Interviewer: The target is an RNA-binding S4 domain-containing protein from Acetobacteraceae: MAEGGEDRDWQRLDKWLWCARVAKTRAACSRMVEAGSVRINRQPTDKPHARLRPGDVLTLALGSPERGSVRIWRVLALGGRRGPASEARGLFEDLSAPPPSQQG

The starting antibody Fv, numbered sequentially along each chain, is: VH: QVQLVQSGAEVKKPGSSVKVSCKASGYTFTSYSMNWVRQAPGQGLEYLGIIYPNSGYANYNEKFKGRVTITADKSTSTAYMELSSLRSEDTAVYYCARGMKIGRFLLTEFDVWGQGTMVTVSS VL: DVVMTQSPLSLPVTLGQPASISCRSSQSLDFPKWPIELYWFQQRPGQSPRRLIYQASNRDSGVPDRFSGSGSGTDFTLKISRVEAEDVGVYYCMQWMAFPATFGQGTKLEIK

In silico complex, binder last:
Amino acid sequence: MAEGGEDRDWQRLDKWLWCARVAKTRAACSRMVEAGSVRINRQPTDKPHARLRPGDVLTLALGSPERGSVRIWRVLALGGRRGPASEARGLFEDLSAPPPSQQG
Amino acid sequence: QVQLVQSGAEVKKPGSSVKVSCKASGYTFTSYSMNWVRQAPGQGLEYLGIIYPNSGYANYNEKFKGRVTITADKSTSTAYMELSSLRSEDTAVYYCARGMKIGRFLLTEFDVWGQGTMVTVSS
Amino acid sequence: DVVMTQSPLSLPVTLGQPASISCRSSQSLDFPKWPIELYWFQQRPGQSPRRLIYQASNRDSGVPDRFSGSGSGTDFTLKISRVEAEDVGVYYCMQWMAFPATFGQGTKLEIK
């Protein structure tokens, strides 16, 4: 956490990922960042404390190198807490999602 | 076959705007990003920005932020790039290039290019 | 921005001989869990760029096997084992590890 940053327009990357439910624990989110799984605005980072702001675009490499997938999310809001999945989906827009395949 | 067909050449005065179209065929337009690149005469390639047609979200090279707007029309499978406040140094061939498909292999980045659109800015 | 530097910028080659083009990035393009996003394009006179190599070393469909790409980190190479007349044009490397995409200056290949 950045020093005294409660009213800032940014949030630590690892905390945001945890609030967005990318991994079960904040430590797992930090390790994901340290392992190089995240780009902010297509800029790679390995710093869990990197500053993330609404409007930033995350590129996430999920899973193993051979079987993983890439997700592209636009940050809509900063995370206040780790809430239920429905609240977490309000934190981002999935730019990589295909059009809905069901008719209705 | 995958194809990107761009609008025709344009001659513009400084201070005006230009809008170049890029019509996609042979693939699902909304499943791939689209990039824009330009090339001034006798010079190399310069990146302008990207659009994700399904969401309409675009991101721009900071060098052109404020002057470039990239849009897409899903109903016609067409991407557009508009450049405003034209200067003589904006004289270039403008290309669209297909980008990544949503998926795990990132195999389609810049794999198909449009034929290019010459934009000439002269007094 | 990541700066891409090509050498040589002008490459006269005798028909049938090998050619080699170097591309160096200002930052390592190696990043865990990501393919190396280094690309090579060929631009024949009067034409659009054509992708030859993706992810540093993978040849596109329809690209002759005399073209090969290699490298990692900051140093990358495009090789043509036997230059043919149709290979005349300008060759560009590009990185897509970081936004914005950036290109090398281009290498003009000519038959001498």

Designer: All structures and outcomes here are computed predictions, untested by experiment.

Interviewer: How does the first trial, heavy R104→E + heavy E109→D + light F31→R + light F99→W, fare?

Designer: The calculation disfavors it, so the start remains the incumbent. Neither design is placed reliably on the target, so contacts cannot explain the result, and no single mutation can be blamed.

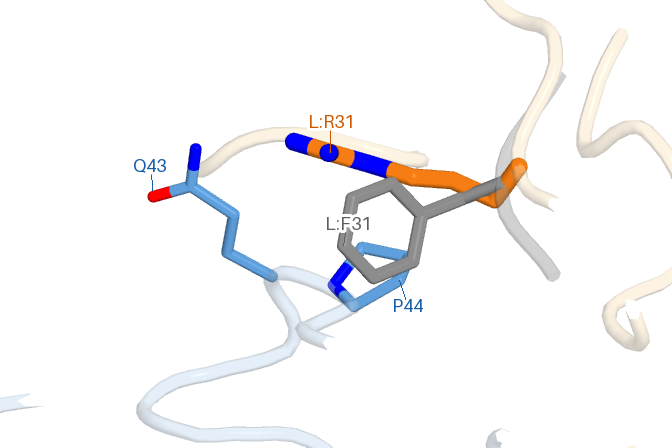
Light F31→R near target Q43 and P44, with the old binder laid onto the new pose, the old side chain gray, the new one orange and target residues blue. Only one of the repeated predictions is pictured each time, with dashes for its possible hydrogen bonds; the text counts only contacts that most of the models share.

Interviewer: What about light K33→G, in CDR-L1?

Designer: It is disfavored too. Glycine removes a positive charge and can loosen a loop, but the binding geometry is too uncertain to say whether either matters.

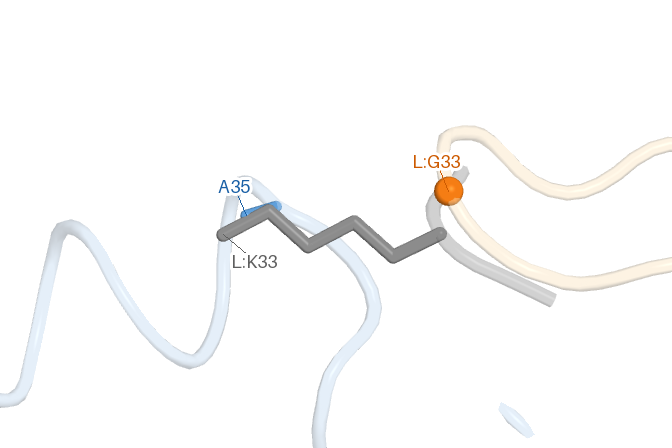
Light K33→G near target A35, with the old binder laid onto the new pose.

Interviewer: And heavy N54→D, in CDR-H2?

Designer: The incumbent is favored over it. Aspartate keeps roughly the same shape and adds a negative charge, though there are no dependable contacts to interpret.

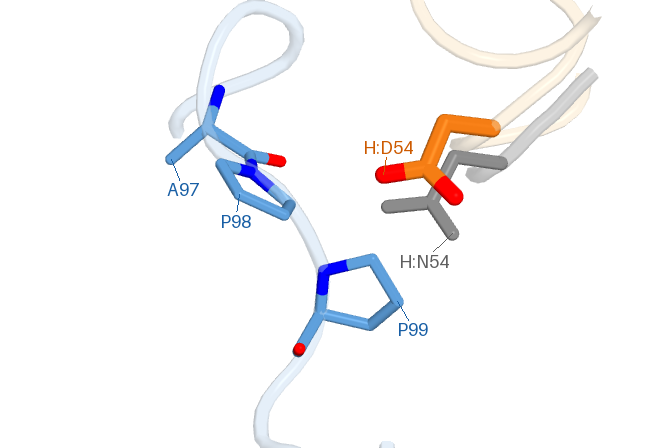
Heavy N54→D with target A97, P98 and P99.

Interviewer: What does light M97→D do in CDR-L3?

Designer: It comes out disfavored. A flexible hydrophobic side chain becomes a short acid, and the antibody's placement stays unresolved.

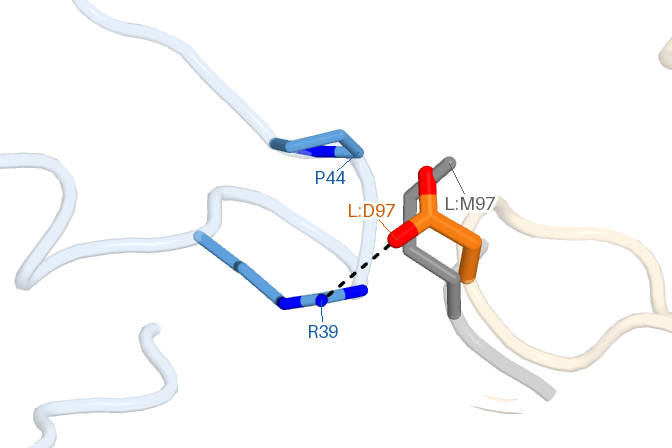
Light M97→D with target R39 and P44.

Interviewer: How about light K33→L?

Designer: The calculation disfavors leucine, as it does glycine. Both lack lysine's charged tip, a possible common cause that these uncertain structures cannot confirm.

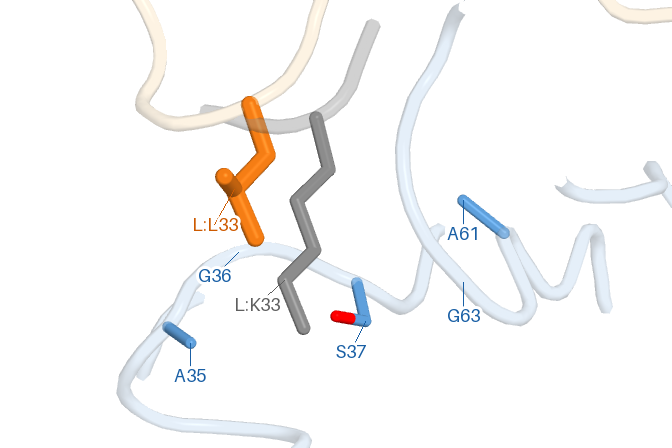
Light K33→L with target A35, G36, S37 and A61.

Interviewer: What happens with heavy Y57→F, in CDR-H2?

Designer: It is strongly favored and becomes the incumbent. The antibody now has a well-defined placement, with heavy F57 against target V57, R74 and L95. Valine, leucine and the hydrocarbon stretch of arginine make suitable neighbors for a nonpolar ring. Only a hydroxyl is removed, so I infer that this patch accommodates that polar group poorly.

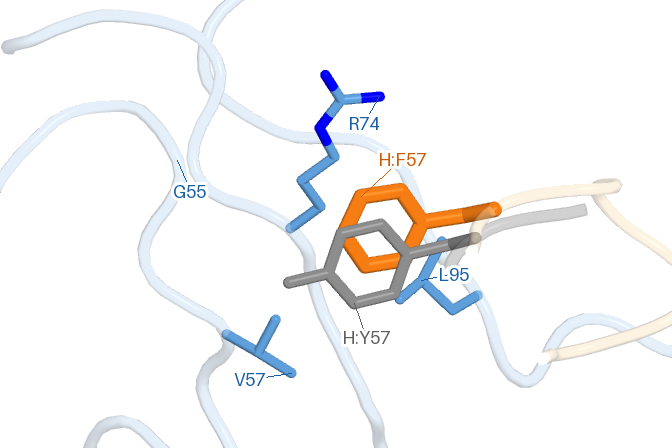
Heavy Y57→F with target V57, R74 and L95.

Interviewer: And heavy N59→F, in the same loop?

Designer: That is heavily disfavored. Heavy N59 only grazes target V57, and with phenylalanine the placement becomes uncertain again. There may be too little room for another ring beside heavy F57.

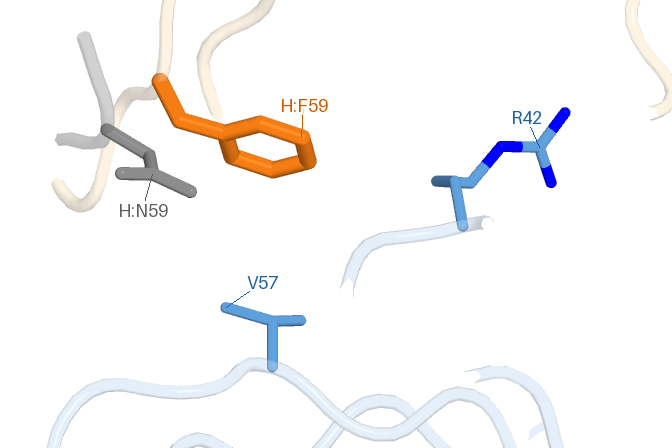
Heavy N59→F with target R42 and V57.

Interviewer: What comes of heavy I102→V + light K33→M + light A98→G + light F99→M?

Designer: The calculation disfavors the set by a wide margin. Heavy 102, in CDR-H3, still rests on target S96. Light K33 hydrogen-bonds to target S37 and lies against P65; methionine loses both interactions and sits along target A35, G36 and S37.

In CDR-L3, light G98 only brushes target Q43, where alanine fits closely, and light M99 lacks the backbone hydrogen bond to target N41. Light W34 also shifts from target P44 toward S37 and V70. The lost hydrogen bonds are a plausible cost, but the mutations' effects cannot be separated.

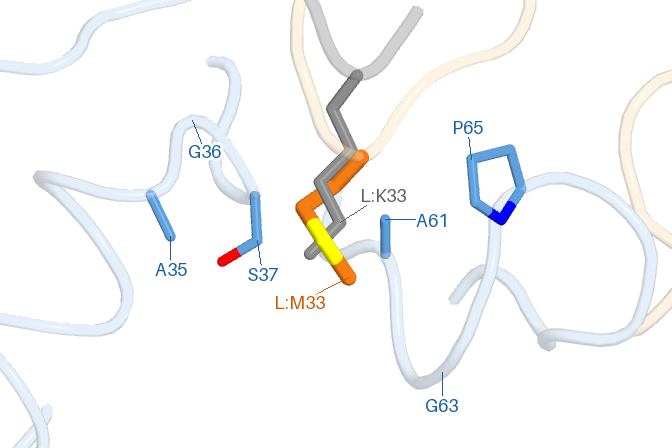
Light K33→M with target A35, G36, S37 and P65.

Interviewer: Take heavy Y52→F + heavy N54→S + heavy F57→L + heavy N59→S, all in CDR-H2.

Designer: This trial is sharply disfavored. In the incumbent, heavy Y52 lies against target I72 and L95, heavy N54 hydrogen-bonds to the backbone of target A97, and heavy F57 covers the patch around target V57, which heavy N59 skims. The variant has no reliable placement. Trimming all these side chains together may leave the loop too little to hold with.

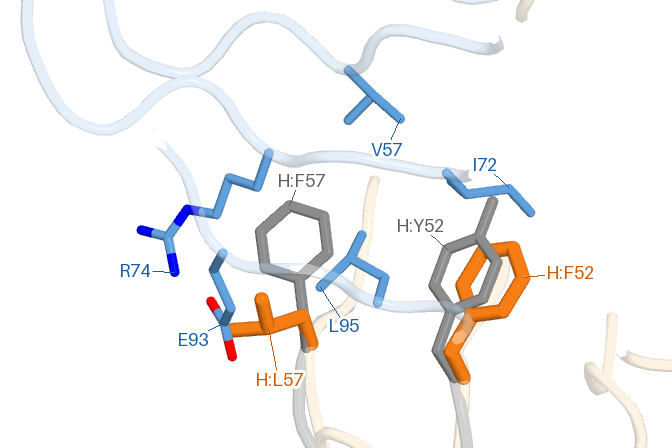
Heavy F57→L + heavy Y52→F with target V57, I72, R74 and L95, the variant laid onto the earlier design's pose.

Interviewer: And heavy F57→W + heavy L106→D + light F31→N + light M97→Y?

Designer: Also strongly disfavored. Besides the heavy F57 patch, this alters light F31, which nestles among target G36, P44, T45 and D46, and light M97, which meets target P44 and bonds through its backbone to target R39. Heavy L106 has only glancing contact with target R39 and R42. The new contacts are uncertain. Tryptophan may be too large, or asparagine too small and polar, but neither is tested alone.

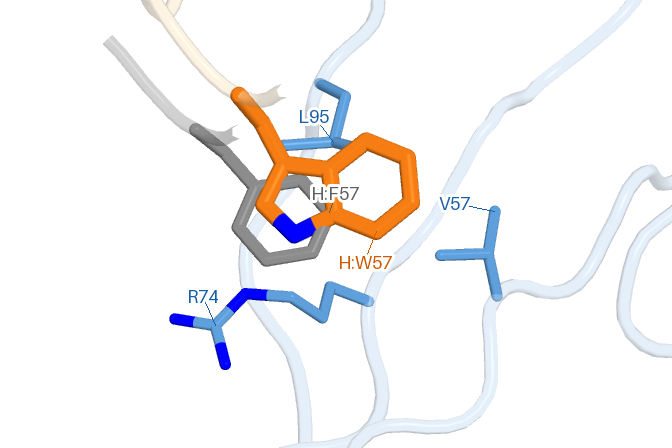
Heavy F57→W with target V57, R74 and L95.

Interviewer: What does light K33→N give?

Designer: The incumbent is favored by far. Lysine reaches target S37 and P65, whereas the asparagine variant has no settled position. Asparagine can form hydrogen bonds too, so lysine's combination of length and charge probably matters, consistent with glycine, leucine and methionine here.

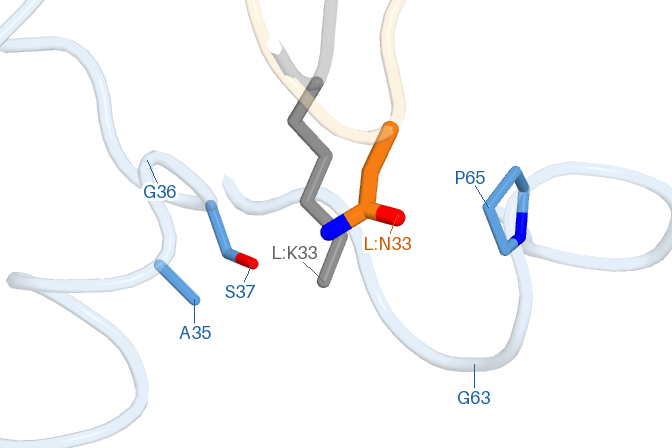
Light K33→N with target G36, S37 and P65.

Interviewer: How does light W96→T, in CDR-L3, compare?

Designer: It is greatly disfavored. Tryptophan leans on target R42 while its backbone hydrogen-bonds to target R39 and R42. Threonine keeps only the bond to R42. Elsewhere, heavy N54 loses its bond to target A97, while heavy L107 gains contact with target V70 and light W34 with target S37. These gains apparently do not make up for the lost bonds and ring, whose flat face suits arginine.

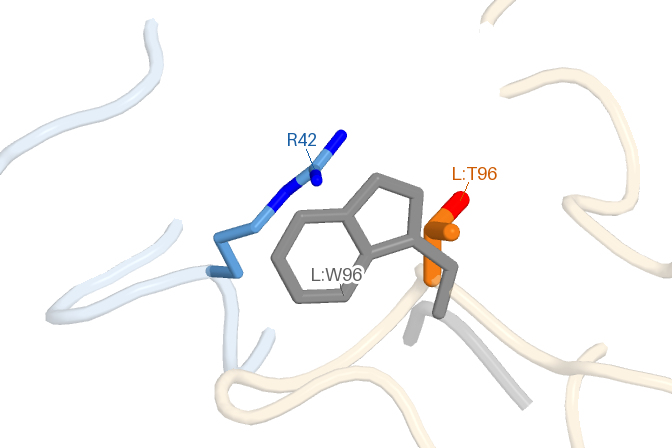
Light W96→T with target R42.

Interviewer: And light F31→I, in CDR-L1?

Designer: The calculation strongly disfavors it. Phenylalanine spans target G36 and P44 through D46, while isoleucine leaves the complex poorly defined. Hydrophobicity alone seems insufficient; a flat ring probably fits this proline-containing surface better than a branched chain.

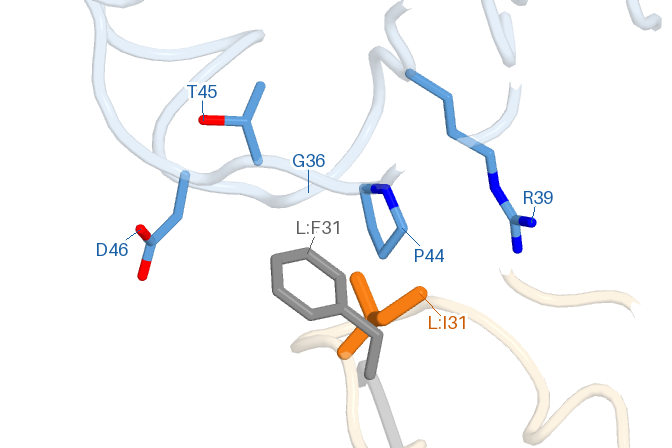
Light F31→I with target G36, P44, T45 and D46.

Interviewer: What about light F99→D, in CDR-L3?

Designer: This mutation is favored and joins heavy F57 in the incumbent. Both residues sit against target N41 and make the same backbone-to-backbone hydrogen bond with it, so the contacts do not explain the gain. An acid may suit the positive charge of nearby target R42.

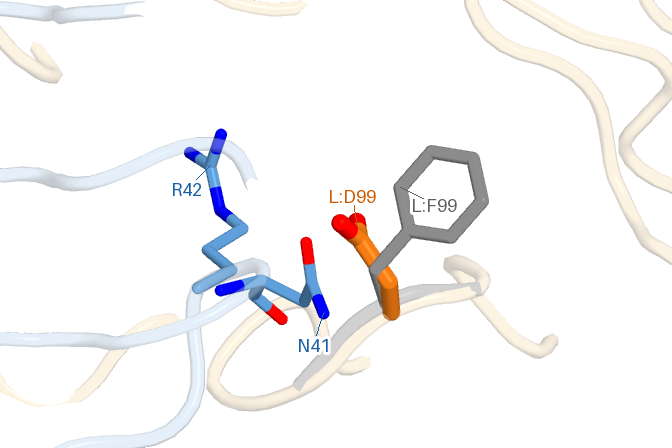
Light F99→D with target N41 and R42.

Interviewer: And light W96→E?

Designer: Glutamate is heavily disfavored. The ring against target R42 is gone, and no trustworthy arrangement takes its place. As with threonine, the missing aromatic surface is a likely cause, and an opposite charge does not appear to substitute for it.

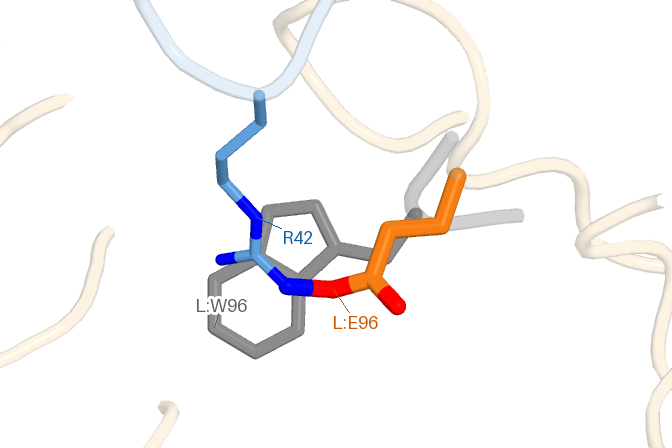
Light W96→E with target R42.

Interviewer: How does heavy I102→L + heavy L107→D + light D30→S + light W96→Y fare?

Designer: The calculation favors it, making it the incumbent. Light Y96 keeps a ring against target R42 and the backbone bond to it, though not the bond to target R39. Heavy L102 retains target S96 but leaves A97. Heavy 107 and light 30 make no lasting target contact before or after. Light D99 now also meets target R42, and light K33 loses touch with target G36. Tyrosine appears tolerated, but no one mutation can be credited, and the contacts offer no clear explanation.

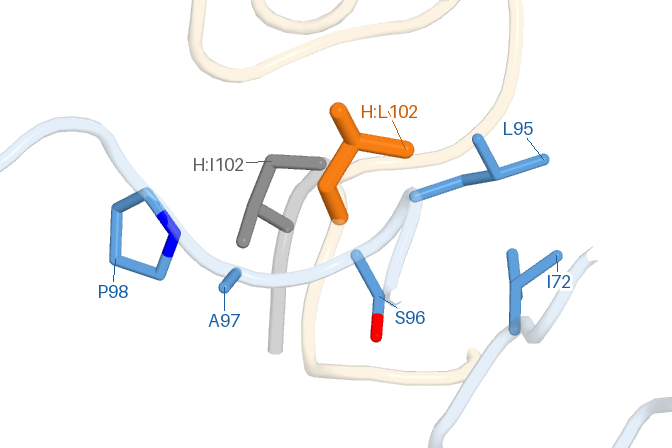
Heavy I102→L with target L95, S96 and A97.

Interviewer: Which design is best overall?

Designer: This incumbent, strongly favored over the start. It carries heavy Y57→F + heavy I102→L + heavy L107→D + light D30→S + light W96→Y + light F99→D: VH: QVQLVQSGAEVKKPGSSVKVSCKASGYTFTSYSMNWVRQAPGQGLEYLGIIYPNSGFANYNEKFKGRVTITADKSTSTAYMELSSLRSEDTAVYYCARGMKLGRFLDTEFDVWGQGTMVTVSS VL: DVVMTQSPLSLPVTLGQPASISCRSSQSLSFPKWPIELYWFQQRPGQSPRRLIYQASNRDSGVPDRFSGSGSGTDFTLKISRVEAEDVGVYYCMQYMADPATFGQGTKLEIK

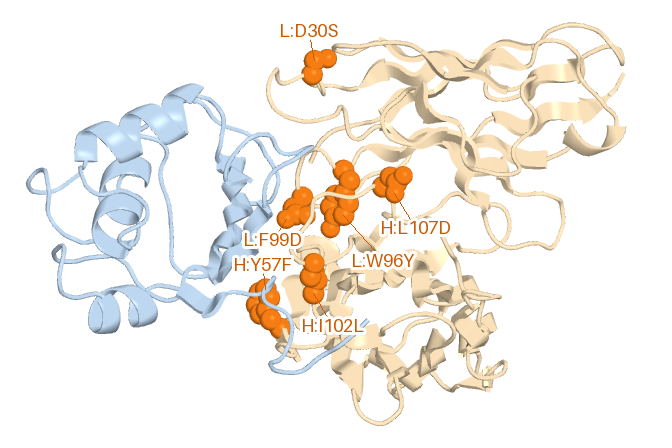
The whole final complex, with the target pale blue, the binder pale orange and side chains that differ from the start as orange spheres.

Interviewer: What does this target want from a binder?

Designer: The predictions favor aromatic rings in specific places: phenylalanine at heavy 57 against target V57, R74 and L95, phenylalanine at light 31 against target P44 and its neighbors, and tyrosine or tryptophan at light 96 against target R42. They also favor lysine at light 33, reaching target S37, and aspartate at light 99, beside target N41 and R42.

Other modelled contacts are not tested individually. Light E37 forms salt bridges with target R39 and R42, and heavy E109 with R42. Heavy Y52 and M100 cover target I72, heavy F105 lies on target R39 and V70, heavy G103 pairs backbones with target V70, and light W34 hydrogen-bonds to the backbone of target G36.

The predictions argue against a hydroxyl on the heavy 57 ring, a bulky ring at heavy 59, replacing light K33, and nonaromatic residues at light 31 or 96. Near the target's arginines, they favor an acid at light 99 but disfavor one at light 96 or 97, so matching charge seems to help only where the packing survives.